The target is a DUF2258 domain-containing protein from Thermoprotei.

Target sequence: MAKARLRKVIGGYVTVTLPPENAIELIEKLRERLGRGGEDVEDALRIIRNFDTFYEFMRKKFKEFLYPKKSVSDMIKGNVIVDKVKLIKNGEKLVTIVFDRSVEDRVVEETIRDMGLDLVVEE

Starting minibinder sequence: ESLFDYLIELKRRISERLDDSDAKDELERESERFFAKIERLEKELERDGSERLERALARAMQDFFSFLNDFAEDNGLDFLEIVKED

Structure prediction before any mutation:
Amino acid sequence: MAKARLRKVIGGYVTVTLPPENAIELIEKLRERLGRGGEDVEDALRIIRNFDTFYEFMRKKFKEFLYPKKSVSDMIKGNVIVDKVKLIKNGEKLVTIVFDRSVEDRVVEETIRDMGLDLVVEE
Amino acid sequence: ESLFDYLIELKRRISERLDDSDAKDELERESERFFAKIERLEKELERDGSERLERALARAMQDFFSFLNDFAEDNGLDFLEIVKED
């Protein structure tokens, strides 16, 4: 059973670290459940689906996050789900998703549990 | 090597692998749009080191990278191999 490590970080953001294939599913399910998500979701999925390519780019930026595209319209309408992503390659591939501030931890937790993943809530 | 210099180098690697001069010209034209935006944001950041401008610059660099990836793949090149060179 794959693990999903959830943290609440300073500023009220919810983050989840999990394998790339599970990250894709989580983002897709949240888009469906919240009835939200535009270019931020499509660009986040593109980054994760092209993990090796974007990992090389991220490494060259000296470990900065990657920022999915966000239209002004989506930001104004409260339509954004994904704030930024980090790609980790350390014996295995992992993705850290930082969700937009408006995405509640309860919804993320429920979605992870419904996916059948082992949810680990970290402090 | 700065991230901007790295992106310019990636553009060069793509250009040298293209057989079609029209494709080379298109790559240059589109890349100039990204260059202009990145240079403008760098100048603004020098005057005002805000977090908003830092994220905007990072996004612009990422957009250029995404364009190069799409352009290379659309022209039958293996972009991952180009990125991993060296």

All structures and binding effects described here were computed, and none was measured.

The first variant carried L3I, in a binder loop where leucine lay against target F57 and K61. It scored level with the parent, the best design so far, and was not kept. Isoleucine held both contacts and added target F62, so the two similar side chains seemed interchangeable here.

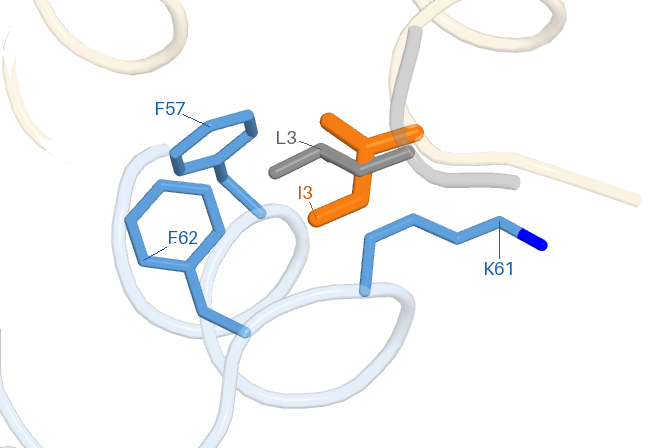
L3I beside target F57, K61 and F62, with the old side chain in gray, the new one in orange and target residues in blue. The close-ups each come from a single predicted structure, whose polar contacts are dashed; the description keeps to bonds found in a majority of the models.

F65H changed a phenylalanine in binder helix 3 that rested on target T53, F54 and F57. The result was a large predicted loss. The variant could not be placed reliably on the target, probably because the smaller, more polar histidine ring was a poor match for this aromatic patch.

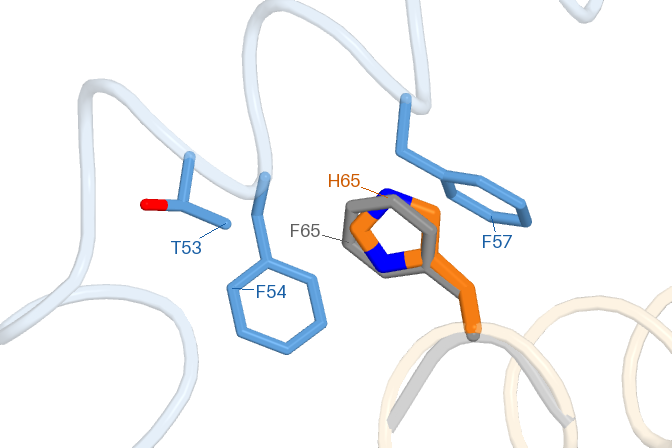
F65H laid onto the parent's pose, with target T53, F54 and F57.

In binder helix 1, L7W replaced a leucine that only grazed target F57. The predicted effect was neutral. Tryptophan made fuller contact with F57, but binder L3 lost its hold on that ring, so one contact may simply have replaced another.

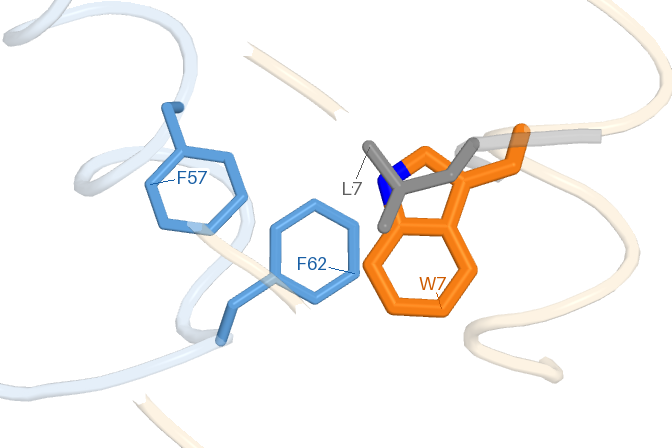
L7W with target F57 and F62.

R17K, also in helix 1, altered an arginine with no lasting target contact. Predicted binding was essentially unchanged. Lysine preserved the charge and likewise stayed clear of the target.

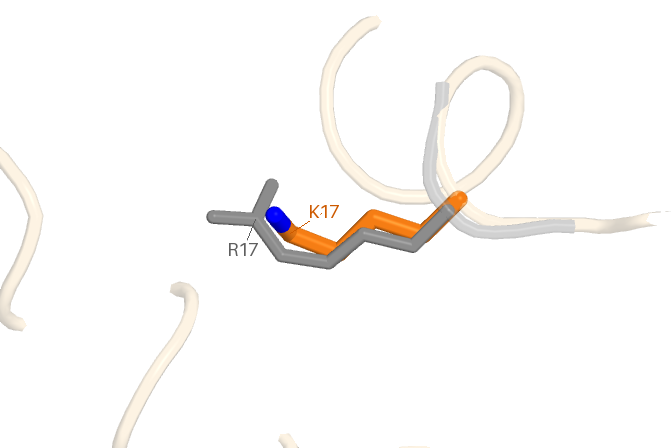
R17K, with no target residue close enough to be drawn.

A58Y/Q62H changed two helix 3 residues. Binder A58 touched target Y67, while Q62 lay against target F57, L66 and Y67 and hydrogen-bonded to the Y67 backbone. This variant scored below the parent. The new tyrosine reached target K63, Y67 and the backbone of target F65, but the histidine, now against target I47 and F57, lacked the glutamine's hydrogen bond. Binder R55 also lost its contact with target Y67 and its salt bridge to target D83. These losses may have outweighed the additions, though neither substitution could be blamed alone.

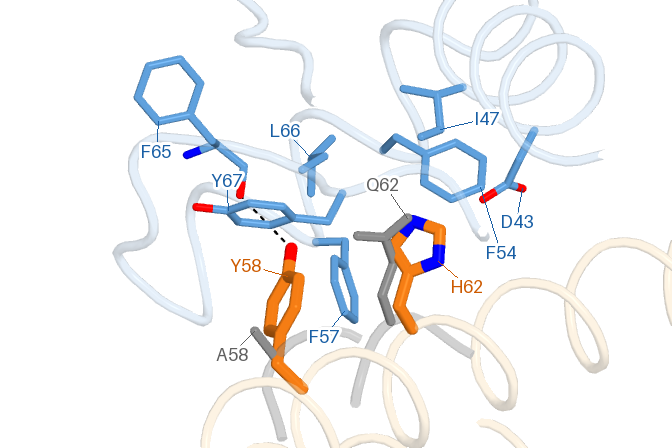
A58Y/Q62H with target D43, I47, F54, F57, F65, L66 and Y67.

F65E put glutamate in place of the binder ring that sat on target T53, F54 and F57. Its predicted effect was strongly negative, and no dependable model of the complex emerged. Burying a charge against aromatic side chains is costly, and together with F65H this suggested that the site needed a nonpolar partner.

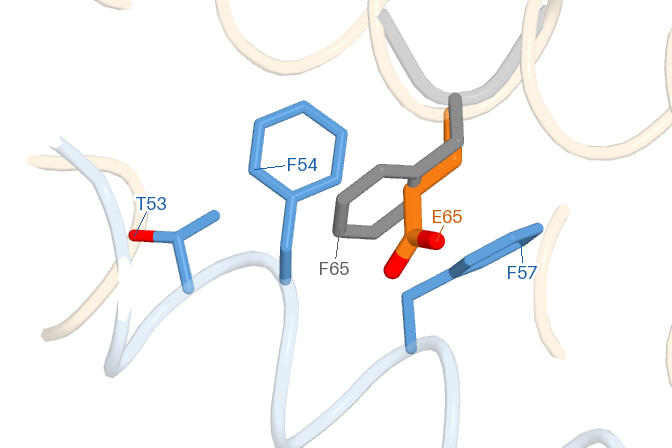
F65E laid onto the parent's pose, with target T53, F54 and F57.

Next came D70E/L80D. Binder D70 formed a salt bridge with target R46, and L80, in helix 4, leaned on target D52 and T53. The pair scored far below the parent and left the binding arrangement uncertain. D70E kept its charge, whereas L80D put an acid beside the acidic target D52, making repulsion a plausible cause, although the two were not tested separately.

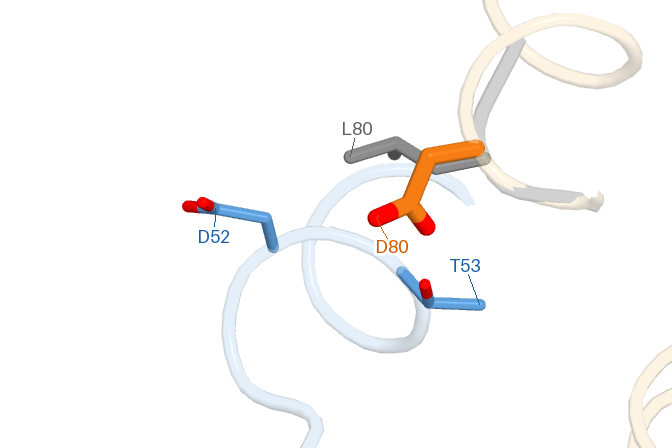
L80D laid onto the parent's pose, with target D52 and T53.

N69F replaced a helix 3 asparagine that only brushed target R46, T53 and F54. It brought a predicted gain and became the new parent. Phenylalanine settled against target N50, T53 and F54, probably filling spare room and extending the nonpolar contact made by binder F65 one helical turn away.

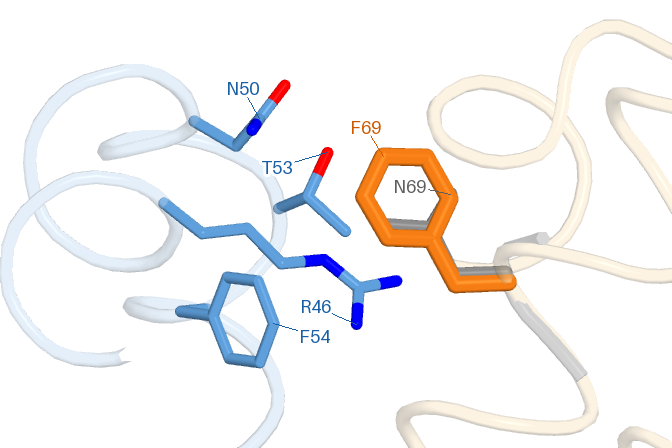
N69F with target R46, N50, T53 and F54.

On that background, A58D changed the alanine touching target Y67. There was neither a predicted gain nor a loss, so alanine stayed. Aspartate touched target K63 without forming a salt bridge. Binder R55 lost both its bridge to target D83 and its closeness to the like-charged target K70, changes that may have offset each other.

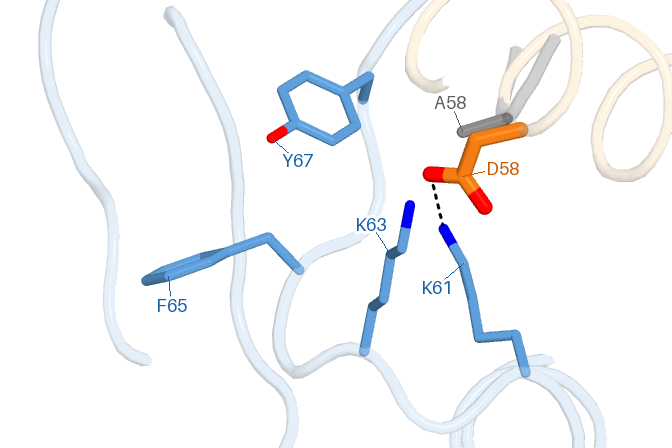
A58D with target K61, K63, F65 and Y67.

R59E reversed the charge of a helix 3 residue lying against target Y67. The predicted effect was positive, and the substitution joined N69F in the parent. Glutamate still touched Y67, while binder S66 lost a backbone hydrogen bond to target R46 and binder F69 lost contact with target F54. The contacts did not explain the gain, though a negative charge may have better suited the region around target K69 and K70.

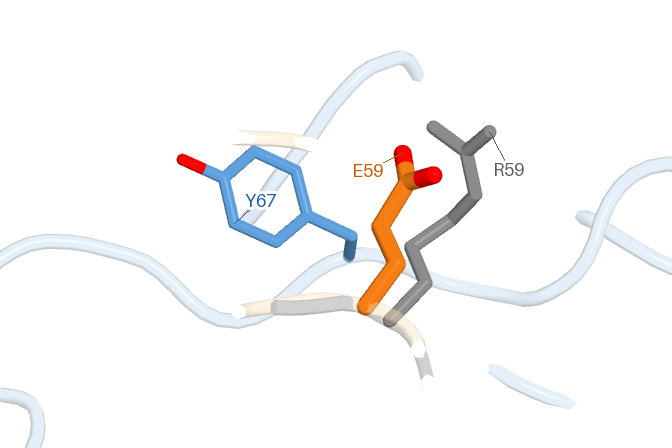
R59E with target Y67.

S2L/Y6A altered a loop serine that skimmed target K61 and a helix 1 tyrosine resting on target K60. A large predicted loss followed. Neither new residue kept steady contact with the target. Because the serine had made so little contact, removal of the tyrosine ring was the likelier cause, though it was not isolated.

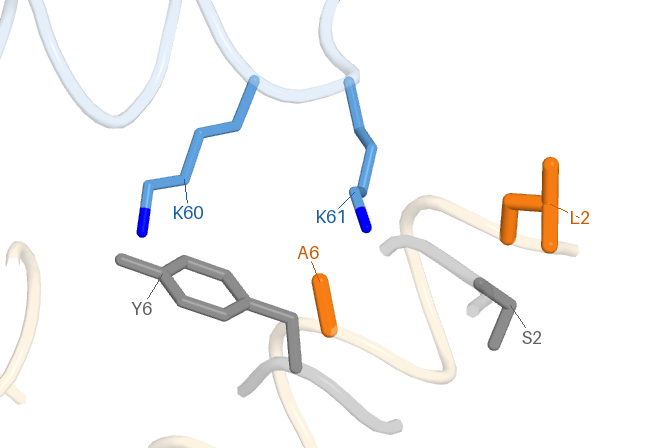
S2L/Y6A with target K60 and K61.

In R55Y/Q62K, the outgoing arginine touched target Y67, bridged to D83 and sat near K70, while the glutamine contacted target F57, L66 and Y67, including the Y67 backbone. The predicted effect was negative. Tyrosine kept the Y67 contact but could not form the salt bridge. Lysine stayed on F57 and paired with target D43, but gave up L66 and Y67. The new charge pair apparently failed to repay what the two substitutions removed.

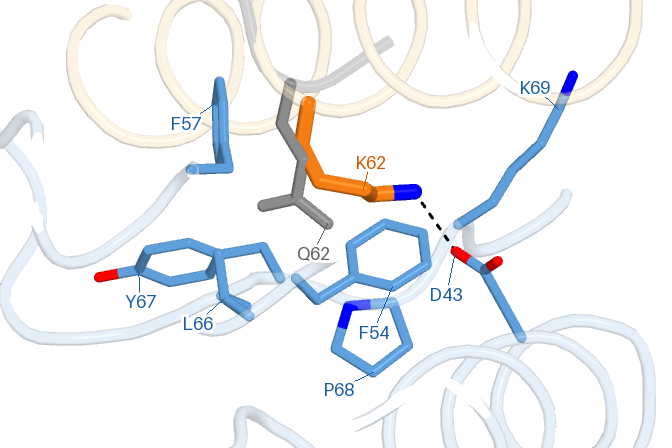
Q62K with target D43, F54, F57, L66, Y67, P68 and K69.

R17K was then tried in the current parent, where the arginine still had no stable target partner. The variant scored about even with the parent and was set aside. Lysine found no partner either, as expected away from the interface.

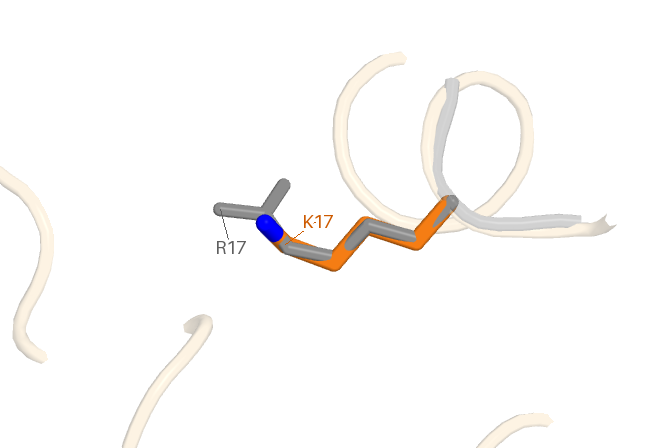
R17K, with no target residue near enough to show.

S2F/M61E changed two binder residues with marginal contacts, S2 to target K61 and M61, in helix 3, to target F57. It scored above the parent, and both substitutions were carried forward. The glutamate formed salt bridges with target K61 and K63, while the phenylalanine made no persistent contact. Binder L7 also took over from L3 against target F57. The salt bridges offered the likeliest explanation, but M61E was never tested alone.

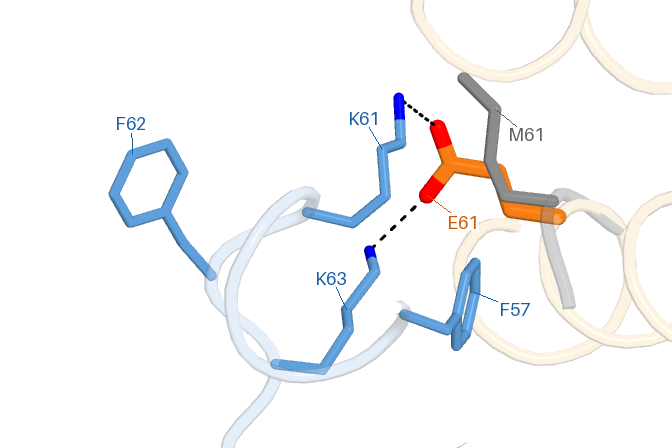
M61E with target F57, K61, F62 and K63.

F69D replaced the binder ring that now lay against target R46, N50 and T53. The predicted loss was large. Aspartate made a salt bridge to R46 but lost the ring's packing. With both asparagine and aspartate scoring below phenylalanine, broad nonpolar contact seemed to matter more here than polar pairing.

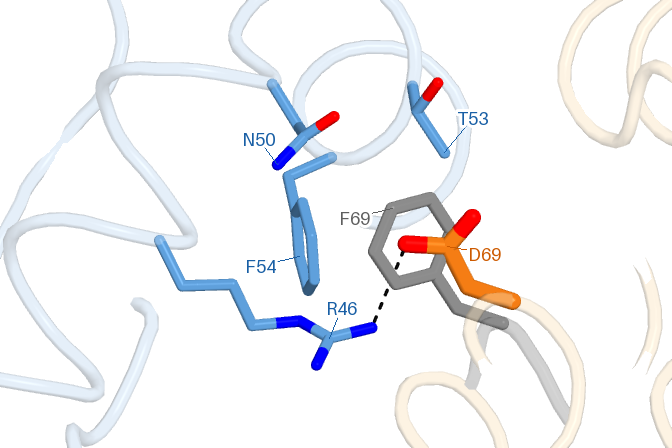
F69D with target R46, N50, T53 and F54.

Y6V/Q62N shortened the binder tyrosine, now on target K60 and K61, and the glutamine on target F57, L66 and Y67. This variant scored far below the parent. Valine still touched both lysines, and asparagine hydrogen-bonded to target D43 and the Y67 backbone, but the glutamine's packing was gone. Hydrogen bonds alone may not have sufficed at position 62, although losing the ring at position 6 could also have contributed.

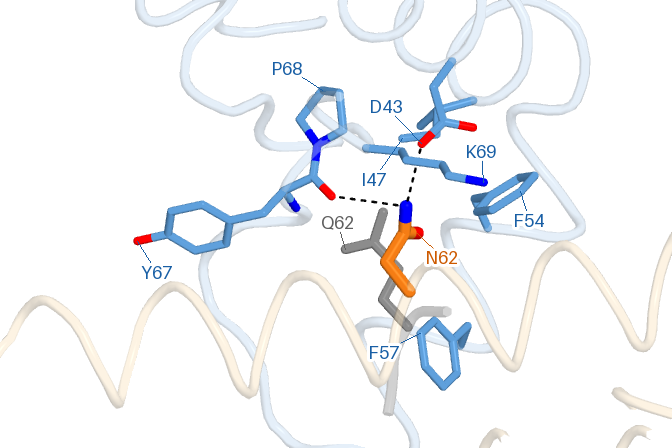
Q62N with target D43, I47, F54, F57, Y67, P68 and K69.

In helix 4, V83L enlarged a valine that touched target E56. It produced a predicted loss. Leucine reached target T53 as well as E56, while binder L80 lost its own T53 contact, suggesting that the longer side chain crowded its neighbor.

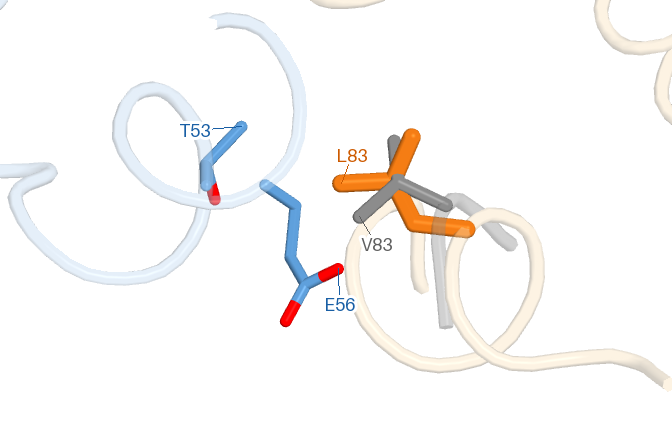
V83L with target T53 and E56.

Y6F removed the hydroxyl from the binder ring lying on target K60 and K61. The predicted effect was negligible, and tyrosine was retained. Phenylalanine touched the same lysines, which implied that the ring mattered more than its hydroxyl.

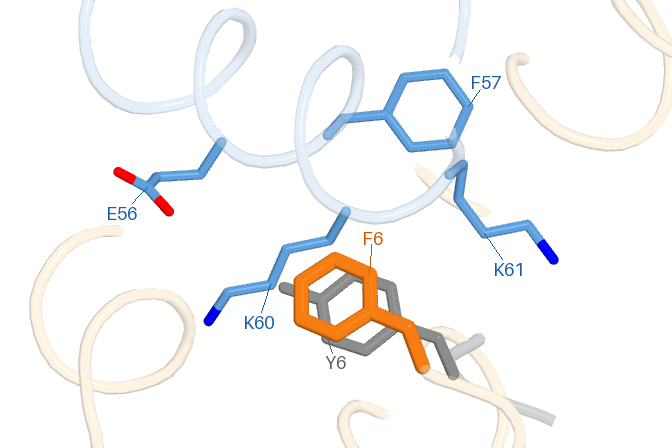
Y6F with target E56, F57, K60 and K61.

The best design overall was S2F/R59E/M61E/N69F. It scored far above the starting design in predicted binding, and its interface was modelled with confidence.

Final sequence: EFLFDYLIELKRRISERLDDSDAKDELERESERFFAKIERLEKELERDGSERLERALAEAEQDFFSFLFDFAEDNGLDFLEIVKED

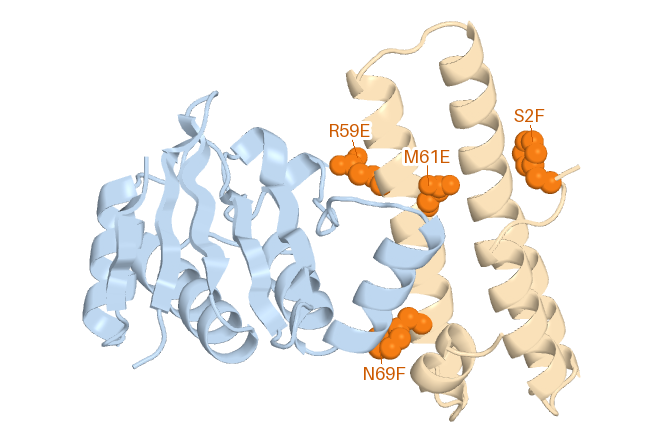
The final complex, with the target in pale blue, the binder in pale orange and side chains that differ from the start as orange spheres.

For this target, the predictions favored a binder whose helix 3 presented nonpolar aromatic rings at positions 65 and 69, together covering target R46, N50, T53, F54 and F57. They also favored glutamates at binder positions 59 and 61, the latter bridging target K61 and K63, though it was only tested alongside S2F. Glutamine at 62 combined packing with a hydrogen bond to the target Y67 backbone, and every variant replacing it scored lower, always with a second substitution present. Around this center, the best design kept an aromatic ring at position 6 against target K60 and K61, salt bridges from binder R55 and D70 to target D83 and R46 respectively, and leucine at 80 with a compact valine at 83.

The predictions argued against polar or charged side chains at binder positions 65 and 69 and against extra bulk at 83. Less directly, they disfavored a small residue at 6 and an acid at 80, beside target D52. The single substitutions tried at 3, 7, 17 and 58 made little difference. New salt bridges and hydrogen bonds did not rescue variants that gave up the packing at 62 or 69.